A tryptophan on one of the target's helices sat at the centre of this site, with several other aromatic residues around it. The target was a plasmid stabilization system protein from Planctomycetota, and the binder was a nanobody. Every structure and binding outcome described here was computed, not measured.

Target sequence: MLVELRPEASDDLVSAAEYFNDKSLGWGDHFLESIESDLLDLEREAGIHALHHGMPCKFASVFPFAIYYRIETSVAMVYAILSCRMDPGVHMTILKDRG

Starting nanobody: QVQLVESGGGSVQAGGSLRLSCAASGVTSSIILMGWFRQAPGKQREFVAAIAWNVDVTYYADSVKGRFTITRDNAKNTMYLQMDSLKPEDTAVYYCNAILDLGTPDFPFYWGQGTQVTVSS

Here is the predicted structure of the unmutated complex.
């Protein structure tokens, strides 16, 4: 199944990569590489994940991040990529605003 | 208190091998990743390799792929870097790094003191 990111989800990735790069240059690239691998796995796994805050959610394998998506026609549309260490209420607010 | 202690640095001729170790102590929470960075004089610190602590995932800089191997021993909270086919370009101070998950919004980074690797032609 094709996986596509909403602009807001792409912004989530950029913001997180900047955070890790501010800690040490190069970690942002490795964060992105890790999440891109998780998104590639989602092409095969879309539809199997439990709901969190009313949306299917894949947890990233290396970094504690949640990948929220919805199956729209034949596309897994990613709405958000958020740190699991945010307040759960923040996740719910973000998802309500986006989708 | 979290501390990272590197060991195993030294001098070797080109084509030789060294094995670096980094032991983490004072860790009471989850490690996300541990990794190696290096810095040659007058250059920026650059990524070398990293290993995820709880899944079988490794990352390597292109310049070291096929020559360096990163491994871990979770029981000892220690990671290792086997460096084979060393080149003069690998000469640098090698720093151990760890990214921890404390359950807080920030992911703290910890650094070791560094260990010198010198490769002579």
């Amino acid at each position: 199944m094709l996986v596509e990111l909403r602009p807001e989800a792409s912004d989530d990735l950029v913001s997180a990569a900047e955070y890790f790069n501010d800690k040490s240059l190069g970690w942002g690239d490795h964060f992105l590489e890790s999440i891109e691998s998780d998104l590639l796995d989602l092409e095969r796994e879309a539809g199997i994940h439990a709901l969190h805050h009313g949306m299917p959610c894949k947890f990233a394998s290396v970094f504690p991040f949640a990948i929220y998506y919805r199956i729209e026609t034949s596309v897994a549309m990613v709405y958000a990529i958020l740190s699991c260490r945010m307040d759960p209420g923040v996740h719910m607010t973000i998802l309500k605003d986006r989708g | 208190q979290v501390q990272l202690v590197e060991s195993g640095g030294g001098s070797v001729q080109a084509g030789g091998s060294l094995r670096l170790s980094c032991a983490a102590s004072g860790v009471t929470s989850s490690i996300i990743l541990m990794g190696w960075f290096r810095q040659a004089p007058g250059k920026q610190r650059e990524f070398v390799a990293a290993i995820a602590w709880n899944v079988d995932v490794t990352y390597y800089a292109d310049s070291v792929k096929g020559r360096f191997t990163i491994t871990r021993d979770n029981a000892k909270n220690t990671m290792y870097l086997q460096m084979d086919s060393l080149k003069p370009e690998d000469t640098a101070v090698y720093y151990c790094n760890a990214i921890l998950d404390l359950g807080t919004p920030d992911f703290p980074f910890y650094w070791g003191q560094g260990t010198q690797v010198t490769v002579s032609s």

Residues are numbered sequentially along each chain, not by an antibody scheme. Every swap was made in the binder, and each variant was compared with the parent sequence, meaning the best design up to that point.

## Tyr59 to Phe

Tyr59 in CDR2, which rested against target Glu33, became Phe. The variant was predicted to be equivalent to the parent sequence and was not kept. Phe59 touched target His30 as well as Glu33, and the hydroxyl appeared dispensable.

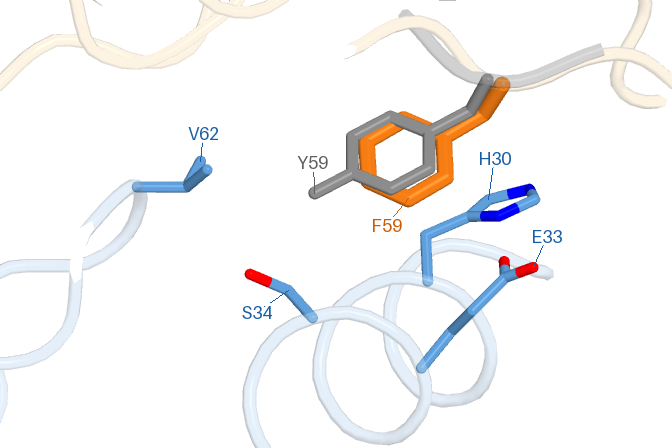
Tyr59 to Phe beside target His30 and Glu33, with the old side chain gray, the new one orange and target residues blue. The close-ups each come from a single predicted structure, whose polar contacts are dashed; the text counts only contacts that most of the models share.

## Leu33 to Ala, Met34 to Leu

In CDR1, Leu33, which touched target Trp27, Val62 and Phe63, became Ala, and Met34, which had no stable contact, became Leu. Predicted affinity stood above that of the parent sequence, and both swaps were carried forward. Ala33 retained only Trp27, which Leu34 grazed, while binder Phe37, Tyr59 and Asp101 gained contacts. A smaller residue at 33 may have let the surfaces settle together, though neither swap was tested alone.

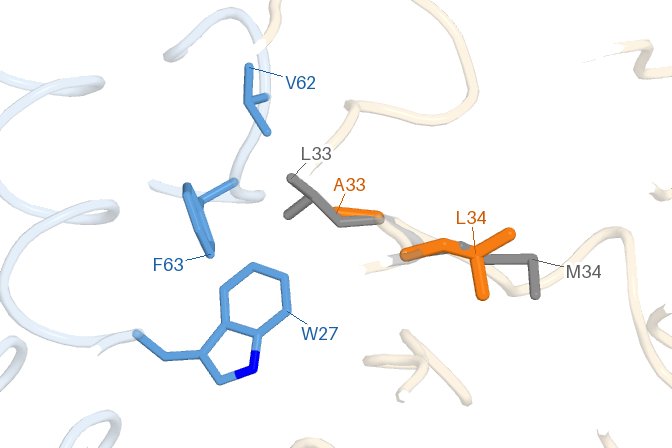
Leu33 to Ala and Met34 to Leu, near target Trp27, Val62 and Phe63.

## Phe107 to Ile, Phe109 to Arg

In CDR3, Phe107 became Ile and Phe109 became Arg. Phe107 had lain among target Tyr19, Phe20, Pro64, Phe65 and Arg85, its backbone hydrogen-bonded to Tyr19, while Phe109 had met target Phe20, Lys23, Ser24 and Trp27. The prediction was a large setback, and the pair was dropped. The binder could not be placed reliably, perhaps because two rings had been lost and a charge brought to an aromatic patch.

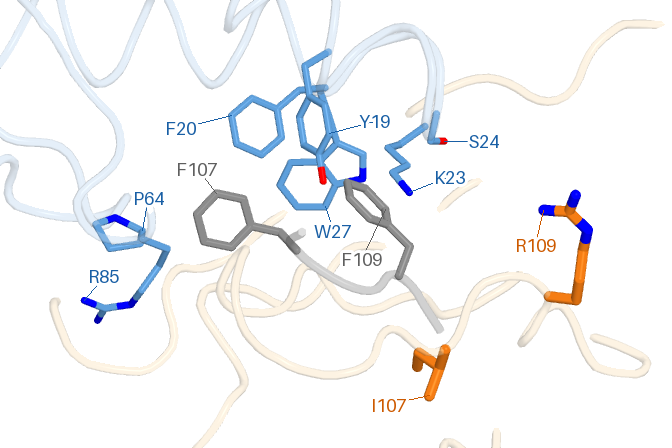
Phe107 to Ile and Phe109 to Arg, overlaid on the parent pose near target Tyr19, Phe20 and Trp27.

## Ser29 to Asp

Ser29 in CDR1, which made no lasting contact with the target, became Asp. Modelling flagged the variant as probably indistinguishable from the parent sequence, so Ser stayed. Asp29 found no partner either, likely lying too far from the target to matter.

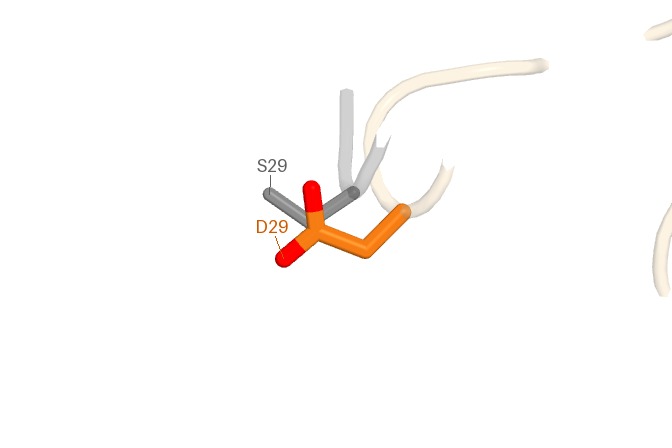
Ser29 to Asp, with no target residue near enough to draw.

## Phe107 to Met

Phe107, whose ring spanned target Tyr19, Phe20, Pro64, Phe65 and Arg85, became Met. Against the parent sequence, this was predicted to give a poorer binder and was discarded. Met107 kept the backbone bond to Tyr19 but packed against only Phe20 and Pro64, and binder Ile32 lost target Val62 and Pro64. A flexible chain apparently filled this space less well than the ring.

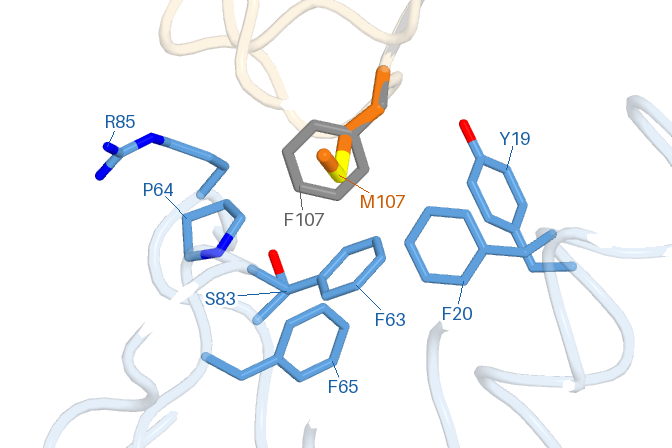
Phe107 to Met among target Tyr19, Phe20, Pro64 and Phe65.

## Asp101 to Pro, Phe107 to Trp

Asp101 in CDR3, salt-bridged to target Arg85, became Pro, while Phe107, against target Phe20 and its neighbours, became Trp. The variant was computed to be far worse than the parent sequence and was dropped. No dependable binding arrangement emerged. The lost charge, a stiffened loop or an oversized ring could each have contributed.

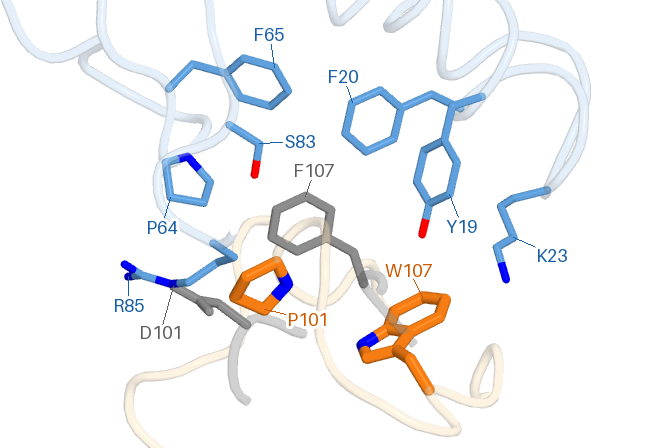
Asp101 to Pro and Phe107 to Trp, overlaid on the parent pose near target Phe20, Pro64 and Arg85.

## Gly103 to Gln

Gly103 in CDR3, which only brushed target Arg85, became Gln. Predicted affinity stood level with that of the parent sequence, and Gly remained. Gln103 was just as marginal to Arg85, suggesting that the added side chain had little to engage.

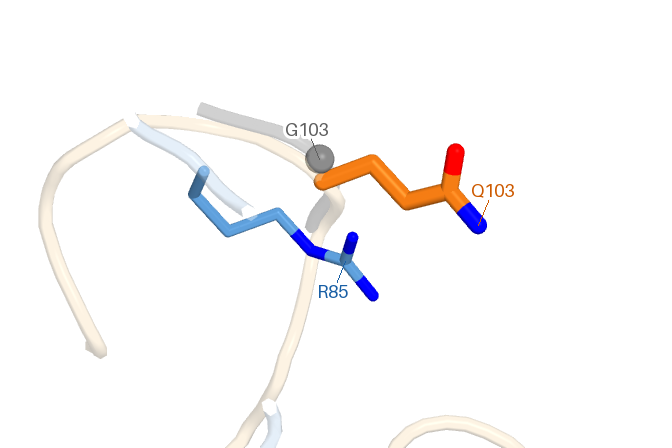
Gly103 to Gln near target Arg85.

## Ala50 to Ile, Phe107 to Tyr

Ala50 in CDR2, against target Trp27, became Ile, and Phe107, seated by target Tyr19 and Pro64, became Tyr. Together they amounted to a predicted setback and were not kept. Ile50 added target His30. Tyr107 hydrogen-bonded to target Ser83 and the Pro64 backbone but stopped packing against Tyr19, and binder Phe37 lost target Ser24. Extra bulk at 50 or burial of the hydroxyl may have cost more than the new bonds returned.

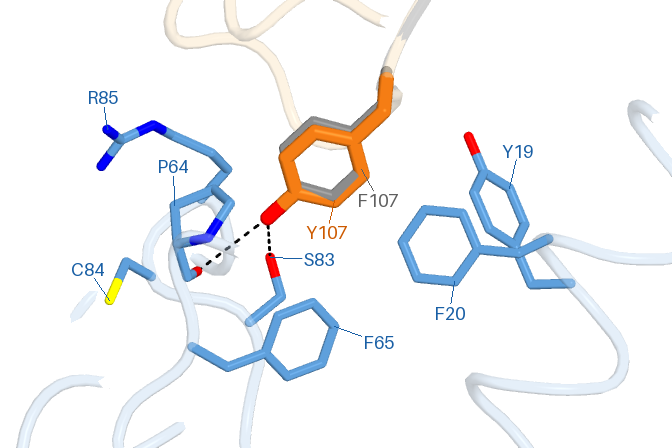
Phe107 to Tyr near target Tyr19, Pro64 and Ser83.

## Pro105 to Phe, Phe107 to Ile

Pro105 in CDR3, which skimmed target Arg85, became Phe, and Phe107, reaching from target Tyr19 to Arg85, became Ile. Modelling flagged the variant as probably much looser than the parent sequence, and it was set aside. Phe105 reached target Met86, but Ile107 held only target Tyr19 and Phe20. The peripheral gain apparently could not offset losing Pro64, Phe65 and Arg85 at position 107.

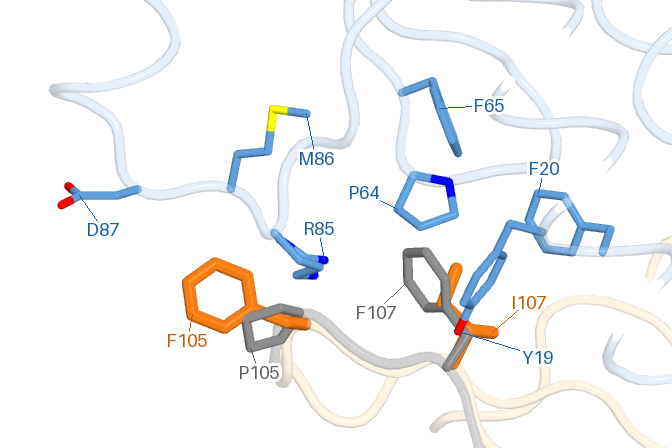
Pro105 to Phe and Phe107 to Ile, near target Tyr19, Phe20, Arg85 and Met86.

## Tyr59 to Asn

Tyr59, by then lying along target His30, Glu33 and Ser34, became Asn. The swap was predicted to give a better binder than the parent sequence and was carried forward. Asn59 still touched His30 and Glu33 and now hydrogen-bonded to His30, while binder Val57 picked up Ser34 amid other shifts. A short polar side chain seemed to suit this helix better than either ring.

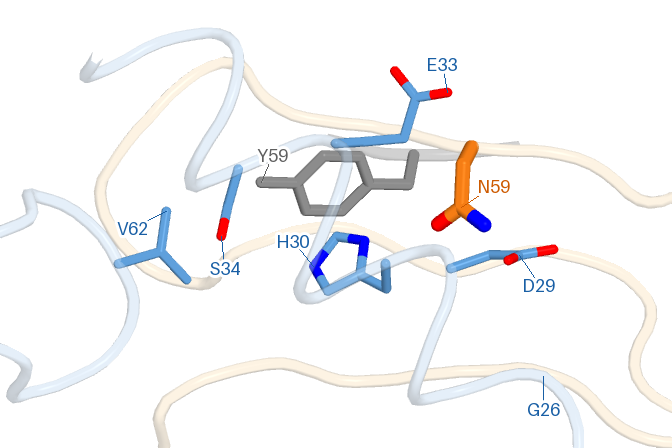
Tyr59 to Asn beside target His30, Glu33 and Ser34.

## Ile51 to Leu, Asp101 to Val

Ile51 in CDR2, which grazed target His30, became Leu. Asp101, which touched target Pro64 and paired with Arg85, became Val. The computed result was far worse than the parent sequence, and neither swap was kept. Leu51 remained marginal, while Val101 packed against Pro64 and Arg85 without a salt bridge. The lost charge was the likeliest cause, despite new CDR3 backbone bonds to Arg85, though binder Asp106 also lost its bond to target Tyr19.

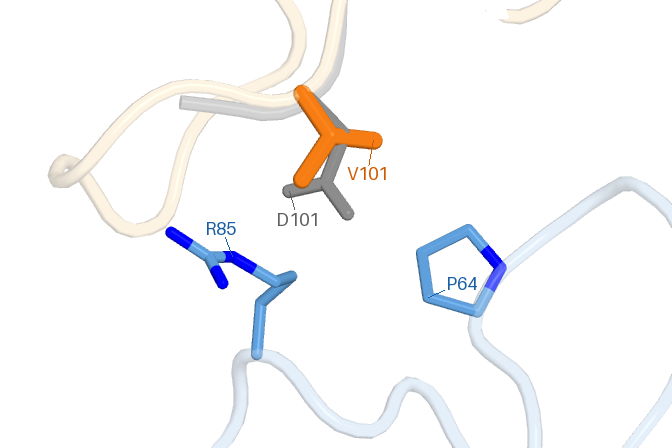
Asp101 to Val beside target Pro64 and Arg85.

## Val55 to Gly, Asp106 to Glu

Val55 in CDR2, against target Val62, became Gly. Asp106 in CDR3, hydrogen-bonded to target Tyr19 and salt-bridged to Lys23, became Glu. Predicted affinity rose above that of the parent sequence, and both were carried forward. Gly55 gave up its contact, whereas Glu106 kept both polar links and also packed against Tyr19. The longer acid may have fitted better, but its effect was not separated from that of Gly55.

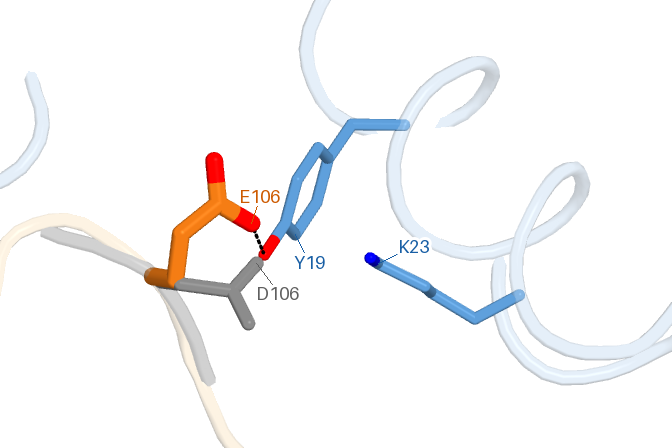
Asp106 to Glu beside target Tyr19 and Lys23.

## Asp101 to Tyr, Phe109 to Gln

Asp101, the partner of target Arg85, became Tyr, and Phe109, against target Phe20, Lys23 and Trp27, became Gln. The pair was a severe predicted setback and was discarded. The model gave no trustworthy complex, plausibly because a salt bridge and an aromatic contact had been removed together.

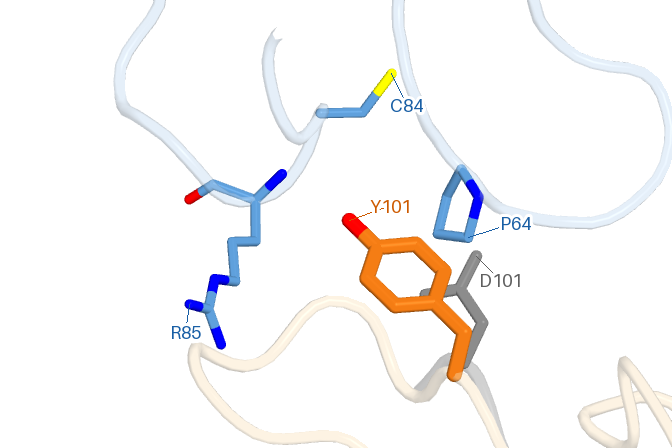
Asp101 to Tyr near target Pro64, Cys84 and Arg85.

## Asn59 to Tyr

Asn59, hydrogen-bonded to target His30, went back to Tyr. Modelling flagged the reversal as probably far looser than the parent sequence, so Asn stayed. Tyr59 bonded to target Asp29 instead and touched His30 and Glu33, while binder Ile99 lost target Phe63. This again suggested a preference for a compact residue bonded to His30.

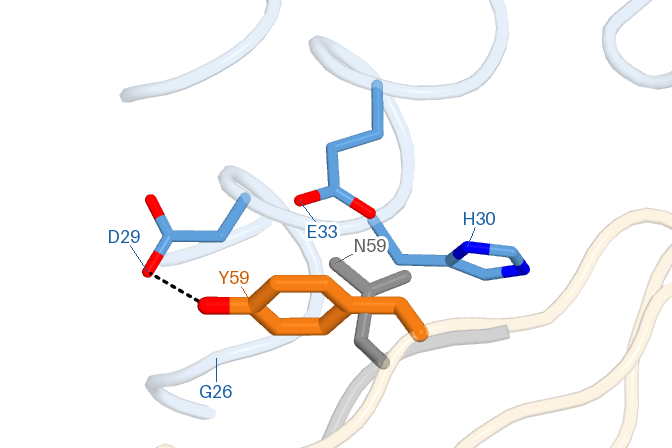
Asn59 to Tyr beside target Asp29, His30 and Glu33.

## Ile32 to Met

Ile32 in CDR1, which covered target loop residues Val62, Phe63 and Pro64, became Met. Against the parent sequence, this was predicted to leave a poorer binder and was dropped. Met32 missed Val62, and binder Ile99 and Asp101 also lost contact with that loop. The branched Ile probably matched its shape better.

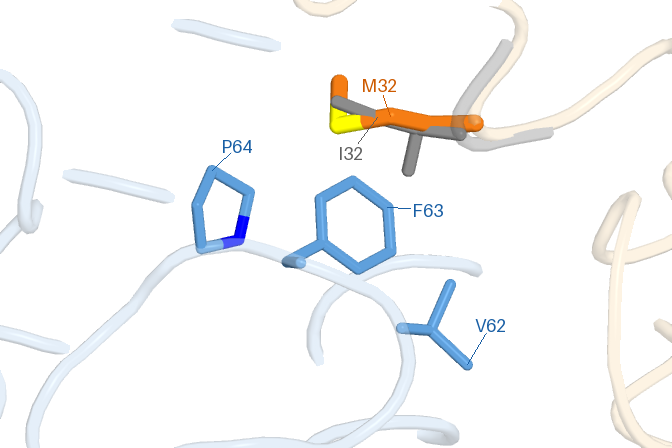
Ile32 to Met against target Val62, Phe63 and Pro64.

## Val57 to Ser

Val57 in CDR2, resting on target His30, Glu33 and Ser34, became Ser. The variant was computed to be worse than the parent sequence and was not kept. Ser57 made only glancing contacts, and binder Asn59 lost its bond to His30. Val's bulk may have steadied CDR2 against the helix.

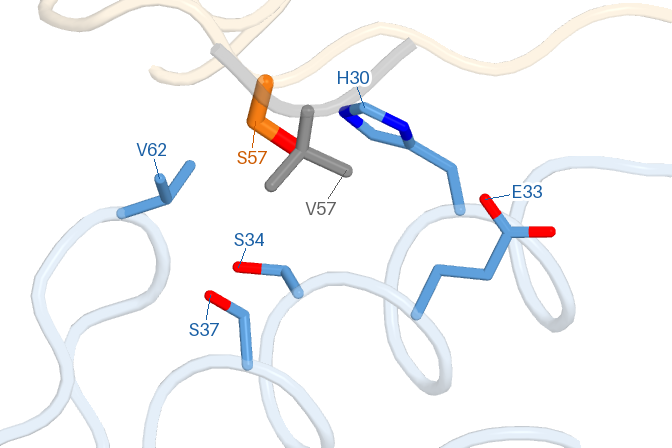
Val57 to Ser near target His30, Glu33 and Ser34.

## Ile99 to Thr, Phe109 to Ile

In CDR3, Ile99, touching target Phe20, Trp27 and Phe63, became Thr, and Phe109, touching target Phe20, Lys23 and Trp27, became Ile. Predicted affinity fell below that of the parent sequence, and both were dropped. Thr99 only brushed Phe20 and Trp27, and Ile109 lost Phe20. The two smaller side chains probably left the aromatic patch poorly covered.

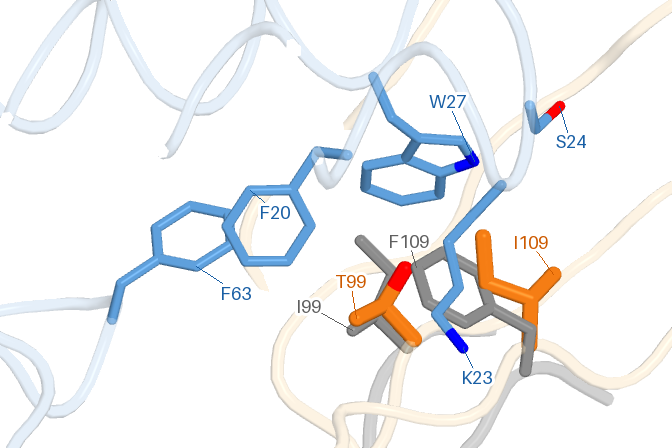
Ile99 to Thr and Phe109 to Ile, near target Phe20, Trp27 and Phe63.

## Pro108 to Gly

Pro108 in CDR3, which had no stable target contact, became Gly. The swap was a predicted improvement and was carried forward. Gly108 had no steady contact either, so direct interactions did not explain the gain. Binder Phe109 did reach target Tyr19, possibly because the loop was freer to adjust.

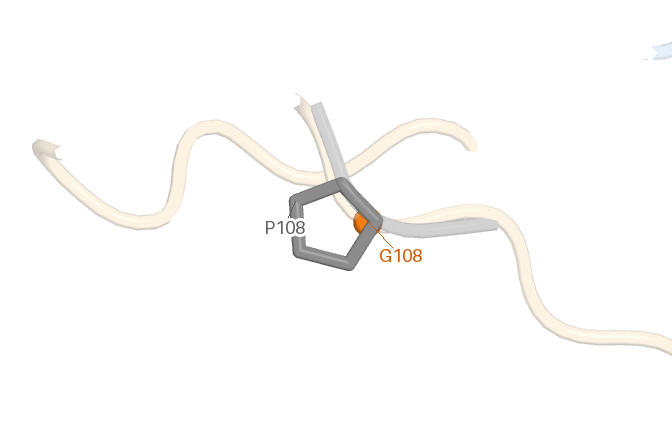
Pro108 to Gly, with no target residue near enough to draw.

## The resulting design

The Gly108 variant was the best overall and was predicted to bind far better than the starting nanobody. It carried Leu33 to Ala, Met34 to Leu, Val55 to Gly, Tyr59 to Asn, Asp106 to Glu and Pro108 to Gly.

Final sequence: QVQLVESGGGSVQAGGSLRLSCAASGVTSSIIALGWFRQAPGKQREFVAAIAWNGDVTNYADSVKGRFTITRDNAKNTMYLQMDSLKPEDTAVYYCNAILDLGTPEFGFYWGQGTQVTVSS

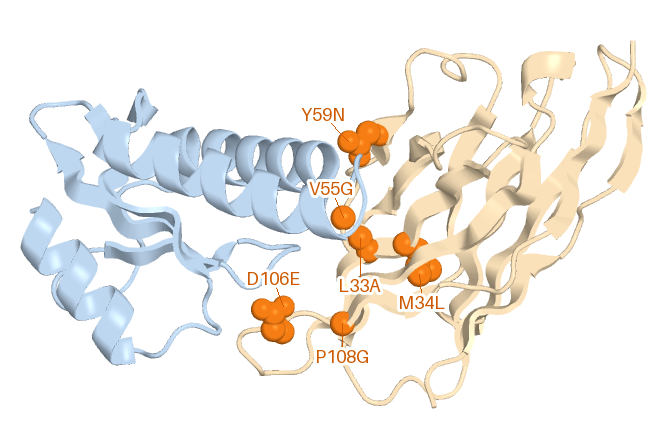
The final complex, with the target pale blue, the binder pale orange and side chains that differ from the start as orange spheres.

## What the target wanted

The predictions favored close hydrophobic cover of target Tyr19, Phe20, Trp27 and the stretch from Val62 to Phe65. The binder supplied this with Phe at 107 and 109 and branched Ile at 32 and 99, with small Ala residues at 33 and 50 facing the tryptophan. Around that core, the preferred design placed binder Asp101 opposite target Arg85, Glu106 opposite target Tyr19 and Lys23, and Val57 and a hydrogen-bonding Asn59 against target His30. Single swaps supported binder Ile32, Val57, Asn59, Phe107 and the flexible Gly108, while evidence for the others came only from pairs.

The predictions argued against replacing either CDR3 phenylalanine, removing the acid at 101, shrinking the side chains at 57 or 99, or restoring a ring at 59. New hydrogen bonds and peripheral contacts did not rescue variants that made those changes.